The target was a bacterial amidohydrolase, possibly a single domain of it, and the site was a patch formed by two helical segments and the loops leading into them.

Target sequence: MAQKPQFYPEEIERLRQAWQEMMQRRSEGIGSAWGDHYKLVAILRDCGVDAEFESSSQVENYVEHVITYGEAPDIY

Starting design, a helical minibinder of 92 residues: SLLNFSEEELRDFSKMAKFAVSMARRSKNRKKLLEEFAEDVESMGEDEAKMILIIAAKKYGLGSEEEILGLKSPEEIKDAIIELFDKAAAQQ

Predicted structure:
């Protein structure tokens, strides 16, 4: 279960940009889901998030919540 | 060709491999997770998949580059990924 780290507006924008790039690559049928997911986690680590993920869907759920609500989810 | 990857691409592949091993160690259903990873990696391309395999083989002391280079079908490549990463995840 992740702590609720503080997210600055620029951190949220960085995650949103990476999310949009992931969605664009997915819509074009290029790239790698696992490649995109490790990059999202790397950004989360830069933001001070130390949450552990057990599946790739947990990564997407976590990031989607942060870019939508500005805070870490309680459950992902 | 496997020799045409940039330093940045090789670094990416190494980070992907480490990420996959880390997640597999924690997964409740490691086999299913690695099947998804293998499908994803193979879909990047045969050369990419073989390079990720070679990088992981060297990093974890598993398999051989010669055997990896000899893989001929998508199914063989995916099976090799699943087997190698499963063994890597079992190490300490």
């Amino acid at each position: 279960m992740a702590q609720k780290p503080q997210f600055y507006p620029e951190e949220i924008e960085r995650l949103r940009q990476a999310w949009q790039e992931m969605m664009q690559r997915r819509s074009e049928g290029i790239g790698s889901a696992w490649g995109d997911h490790y990059k999202l986690v790397a950004i989360l680590r830069d933001c001070g998030v130390d949450a552990e993920f057990e599946s790739s869907s947990q990564v997407e759920n976590y990031v989607e919540h942060v870019i939508t609500y500005g805070e870490a989810p309680d459950i992902y | 060709s496997l020799l045409n990857f940039s330093e940045e691409e090789l670094r990416d592949f190494s980070k992907m491999a480490k990420f996959a091993v880390s997640m597999a160690r924690r997964s409740k259903n490691r086999k299913k997770l690695l099947e998804e990873f293998a499908e994803d990696v193979e879909s990047m391309g045969e050369d990419e998949a073989k390079m990720i395999l070679i990088i992981a083989a060297k990093k974890y002391g598993l398999g051989s580059e010669e055997e990896i280079l000899g893989l001929k079908s998508p199914e063989e490549i995916k099976d090799a990924i699943i087997e190698l990463f499963d063994k890597a995840a079992a190490q300490q």

On the target, one side of the site ran from Gly31 to Val41 and presented the aromatic rings of Trp34 and Tyr38. The other ran from Glu52 to Val59 and included the acidic Glu52 and Glu54. The binder met this surface mainly with its first two helices. All structures and outcomes here were computed, so each verdict reflects a predicted interface and no laboratory measurement. Every substitution was made in the binder, on the best design up to that point, called the working design.

With Asp12Ile introduced, the predicted affinity of the binder for the target fell sharply. Asp12, on the first helix, had hydrogen-bonded to the target's Tyr38 and formed a salt bridge with its Lys39. Isoleucine can do neither, which may explain why the variant could not be placed reliably on the target.

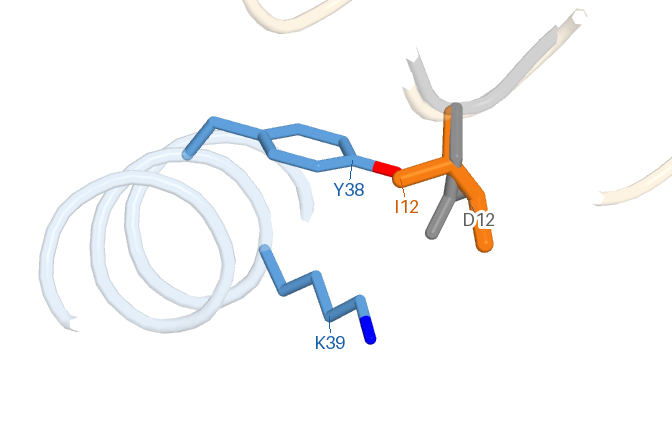
Asp12Ile overlaid on the earlier design's pose, with the old side chain in gray, the new one in orange and the target's Tyr38 and Lys39 in blue. In every panel, a dashed line is a polar contact in that particular model; the description keeps to bonds found in a majority of the models.

With Met23Ile/Ser27His/Asp40Tyr, the binder was predicted to rank far below the working design. Met23 had lain against the target's Trp34 and Phe53 to Ser55, while Ser27 only grazed its Glu54. Asp40 had hydrogen-bonded to the target's Ser32 and to the backbone of Ala33 and Trp34. No dependable binding mode emerged. A bulky tyrosine could well have disrupted those bonds, but the three substitutions cannot be judged separately.

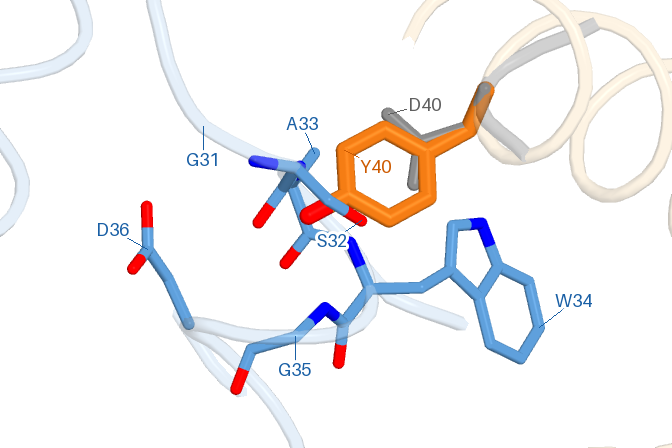
Asp40Tyr overlaid on the earlier pose, beside target residues Gly31 to Asp36.

In this binder, Phe19Arg greatly reduced predicted binding. Phe19 had rested among the target's Trp34, His37, Tyr38 and Val41, a largely aromatic and nonpolar surface well suited to a phenyl ring. The variant's placement was uncertain, plausibly because arginine would bury a charge there while giving up the ring's packing.

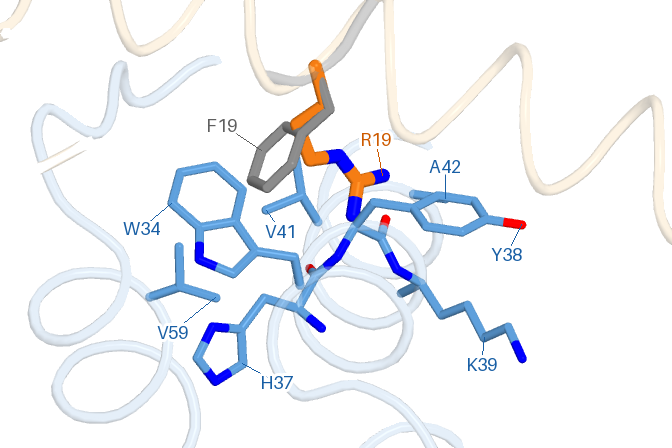
Phe19Arg overlaid on the earlier pose, with target residues including Trp34, His37, Tyr38 and Val41.

The computed affinity conferred by Lys15Gly exceeded that of the working design, and the substitution was kept. Lys15 had leaned on the target's Tyr38, which glycine hardly reached, and the binder's Asp12 also lost its hydrogen bond to that tyrosine. These losses do not explain a gain, particularly as glycine usually destabilizes a helix.

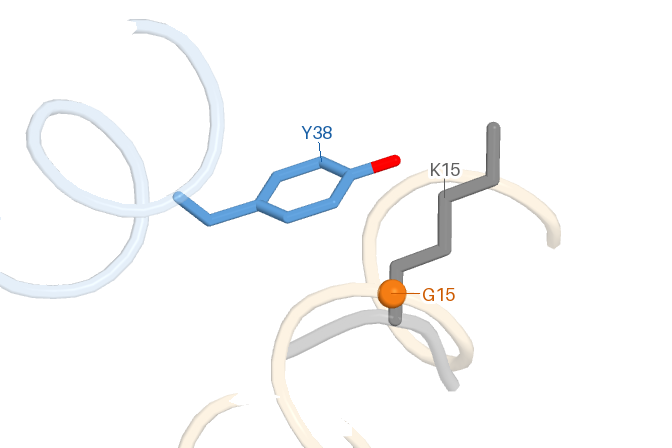
Lys15Gly beside the target's Tyr38.

With Asp40Ser introduced, the modelled affinity dropped steeply, and no trustworthy pose remained. The carboxylate of Asp40 had reached from the second helix to the target's Ser32 and the backbone of Ala33 and Trp34. Backbone amides at the start of a helix are natural partners for a negative charge, and serine was probably too short, as well as uncharged, to cap them.

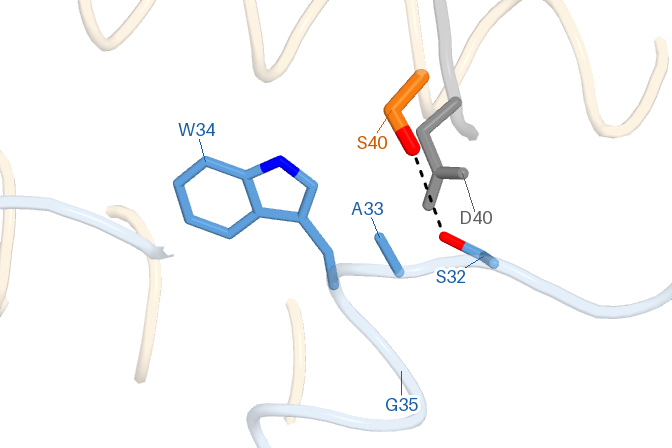
Asp40Ser with the target's Ser32, Ala33, Trp34 and Gly35.

With Leu3Phe, the binder ranked alongside the working design in the predictions. Neither residue made a lasting contact with the target from this loop near the binder's amino terminus, so the ring presumably had nothing to add. Leucine stayed.

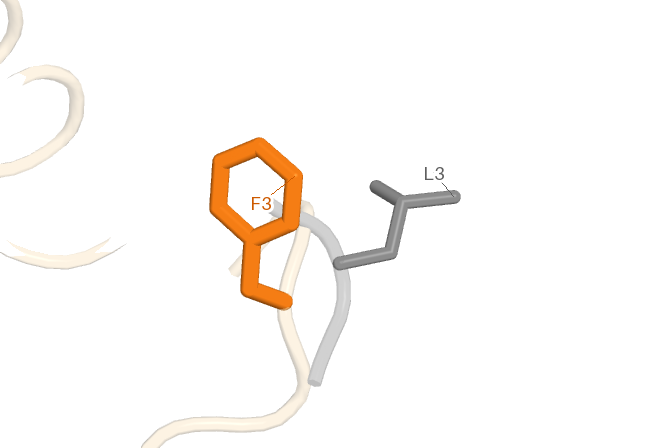
Leu3Phe, with no target residue near enough to draw.

Glu36Gln reduced the binder's expected binding. Glutamate and glutamine alike only brushed the target's Trp34 from the second helix, so the contacts offer no explanation. The two are similar in shape, which suggests that the charge mattered in some indirect way.

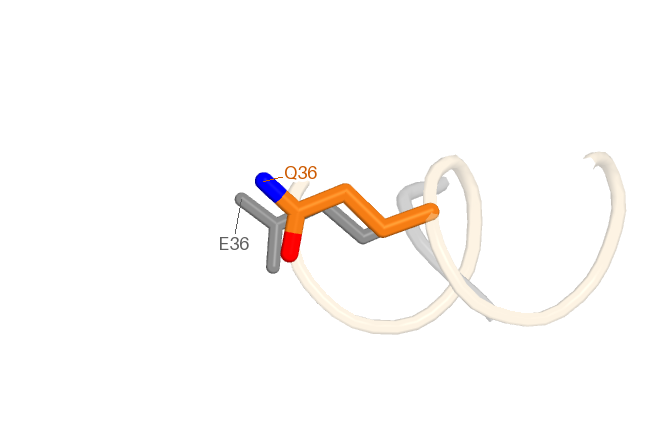
Glu36Gln, with no target residue within drawing distance.

The predicted affinity with Met23Arg trailed that of the working design. Arginine preserved the methionine's contacts with the target's Trp34 and Ser55 and even added a hydrogen bond to its Ser56. The new bond may not have repaid the cost of pulling a charged group partly out of water.

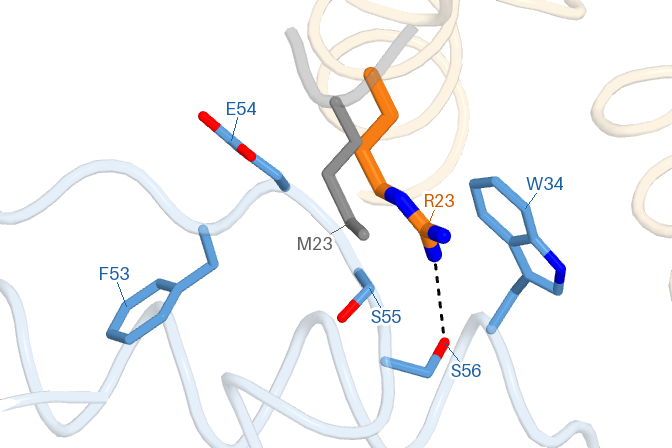
Met23Arg among the target's Trp34 and Phe53 to Ser56.

Once Leu33Phe was introduced, the computed affinity fell a long way. Leu33, on the second helix, had sat against the target's Trp34, and the variant found no convincing position on the target. Both side chains are hydrophobic, so the likelier problem was the size and rigidity of the ring.

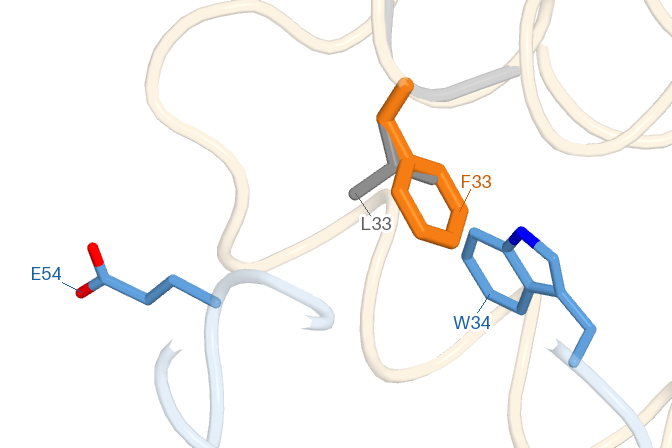
Leu33Phe overlaid on the earlier pose, near the target's Trp34 and Glu54.

With Met23Trp, the binder was expected to rank far below the working design. Methionine had fitted between the target's Trp34 and Ser55, whereas with tryptophan the complex could not be modelled with confidence. Taken with the arginine result, this suggested a space better suited to a slim, flexible, uncharged side chain.

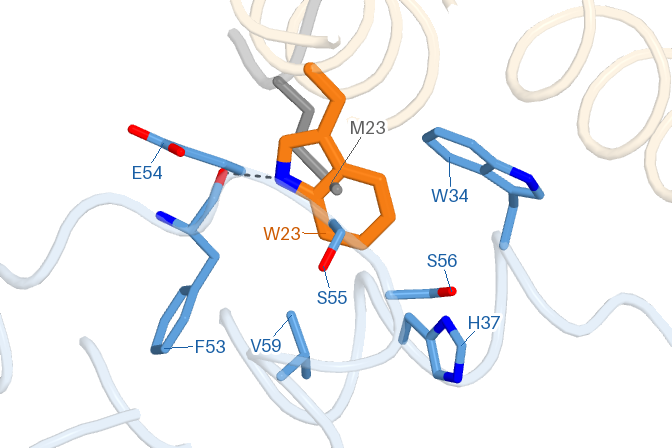
Met23Trp with target residues including Trp34, His37 and Phe53 to Ser56.

Arg26Asn left predicted binding essentially unaltered and was not adopted. Arg26 had formed a salt bridge with the target's Glu52 and a hydrogen bond to the backbone of its Phe53. Asparagine gave up the salt bridge, kept the backbone bond and settled against the target's Glu54. Either the charge pair contributed little or the new contact made up for it.

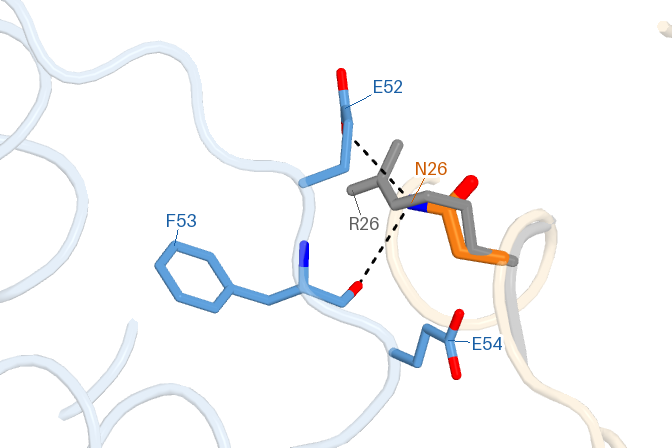
Arg26Asn beside the target's Glu52, Phe53 and Glu54.

The modelled affinity conferred by Phe37Leu far exceeded that of the working design, and it was carried forward. Leucine touched the target's Trp34 just as phenylalanine had, but its surroundings rearranged. The binder's Met16 gained a backbone hydrogen bond to Trp34 and its Met44 came against that residue, while its Met23 and Leu33 lost contact with it. The binder's Ser43 also bonded to the backbone of the target's Gly31. The smaller side chain may have let the tryptophan seat better between the binder's helices.

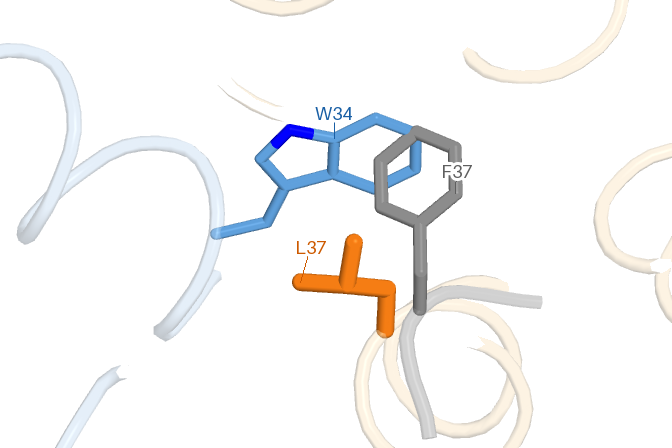
Phe37Leu next to the target's Trp34.

With Phe13Tyr introduced, the predicted affinity held steady. Although position 13 lay on the first helix, neither ring engaged the target consistently, and the extra hydroxyl apparently found no partner there. Phenylalanine was retained.

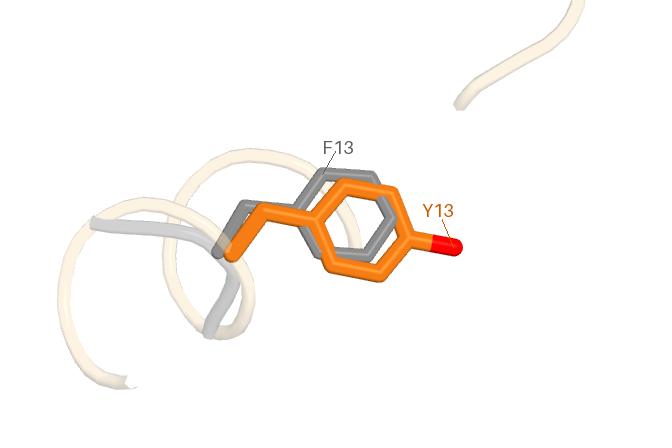
Phe13Tyr, with no target residue close enough to appear.

With Val41Ala, the binder was computed to rank above the working design and replaced it. Valine had made no stable contact with the target, yet the smaller alanine met its Trp34, perhaps because trimming the side chain let the indole approach. The binder's Lys28 gained a salt bridge to the target's Glu54, while its Asp40 lost its hold on the target's Ser32 and its bond to the Ala33 backbone.

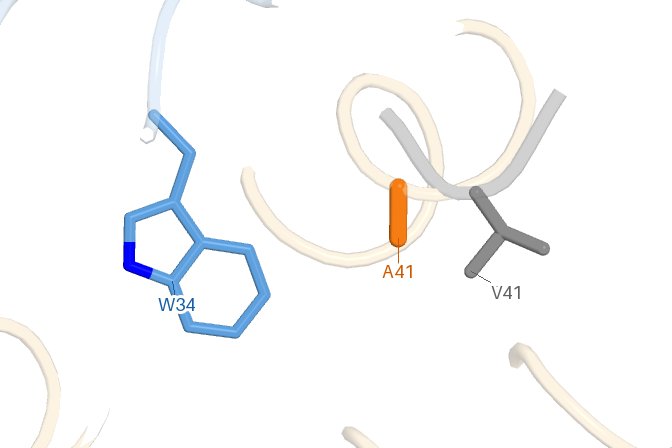
Val41Ala next to the target's Trp34.

In this newer binder, Asp12Ile greatly reduced expected binding. By now Asp12 simply lay against the target's Tyr38, and isoleucine did the same. The binder's Asp40 recovered its lost contacts, and its Lys28 lost the salt bridge. Those shifts do not clearly account for so large a drop, but isoleucine had now fared badly in two backgrounds.

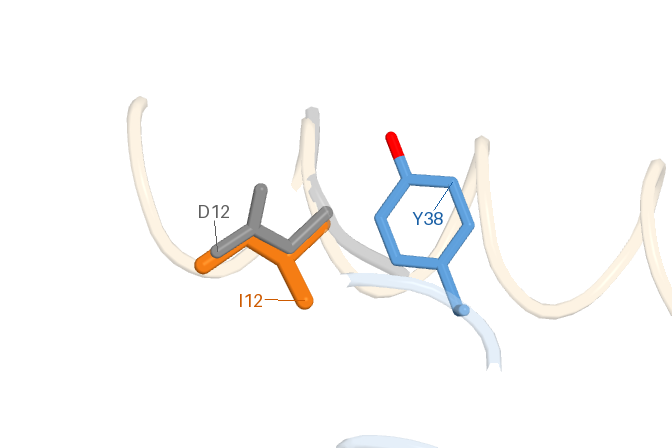
Asp12Ile beside the target's Tyr38.

The affinity predicted for Arg11Glu fell short of that of the working design. Both side chains only skimmed the target's Tyr38, so direct contacts leave the result unexplained. One possibility is that an added negative charge was unfavorable near a target that is acidic overall.

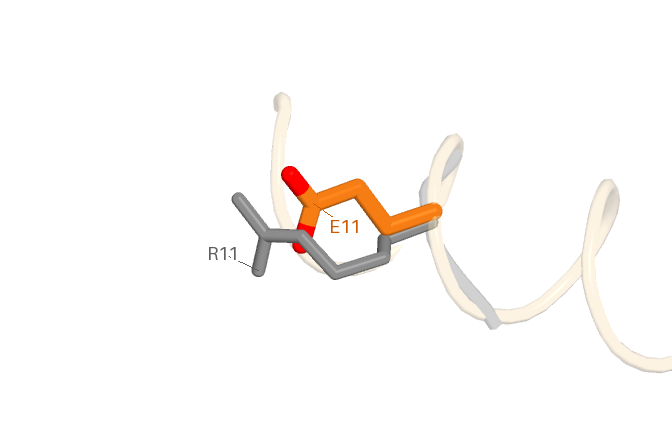
Arg11Glu, with no target residue near enough to show.

With Lys18Asp/Ser43Lys/Ala49Leu introduced, the computed affinity rose, and all three were kept. Position 18 made no persistent target contact before or after. Lys43 traded the serine's backbone hydrogen bond for packing against the target's Gly31 and Ser32, and Leu49 just reached its Trp34. Elsewhere, the binder's Leu33 met the target's Ser55 and its Asp40 bonded to Ser32 again, while its Lys28 lost the salt bridge and its Ile81 lost contact with Trp34. The gain cannot be assigned to any one substitution.

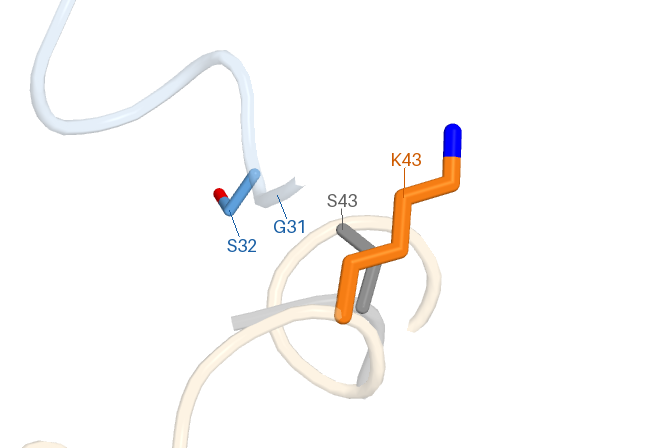
Ser43Lys beside the target's Gly31 and Ser32.

That variant was the best overall. It carried Lys15Gly/Lys18Asp/Phe37Leu/Val41Ala/Ser43Lys/Ala49Leu, had a confidently modelled interface and was predicted to bind far better than the starting design.

Final sequence: SLLNFSEEELRDFSGMADFAVSMARRSKNRKKLLEELAEDAEKMGEDELKMILIIAAKKYGLGSEEEILGLKSPEEIKDAIIELFDKAAAQQ

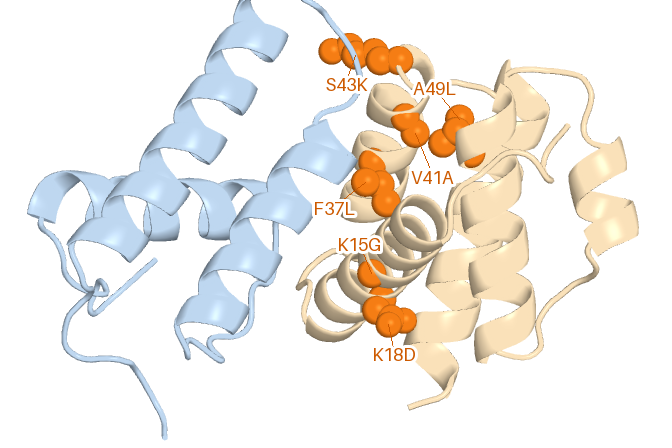
The whole final complex, with the target in pale blue, the binder in pale orange and the side chains that differ from the start as orange spheres.

What the predictions favored most was a hydrophobic pocket with enough room for the target's Trp34. The binder lined it with Met16, Ala20, Leu37, Ala41, Met44, Ile52 and Phe85, and at both 37 and 41 the smaller aliphatic choice did better. Beside the pocket, they favored phenylalanine at binder position 19, against the target's His37, Tyr38, Val41 and Val59, and flexible methionine at 23, along its Glu54 and Ser55. Aspartate was preferred at binder position 40, where it could cap the target's helix, and at 12, next to the target's Tyr38. Binder position 26 accepted either arginine or asparagine.

The changes to avoid in the binder, on these predictions, were bulky rings at 23 and 33, arginine at 19 or 23, and replacement of either of those aspartates. Charge changes at 11 and 36 were also unfavorable despite minimal contact. Overall, the predictions seemed to favor a good fit around the target's tryptophan over simply adding bulk or hydrogen bonds.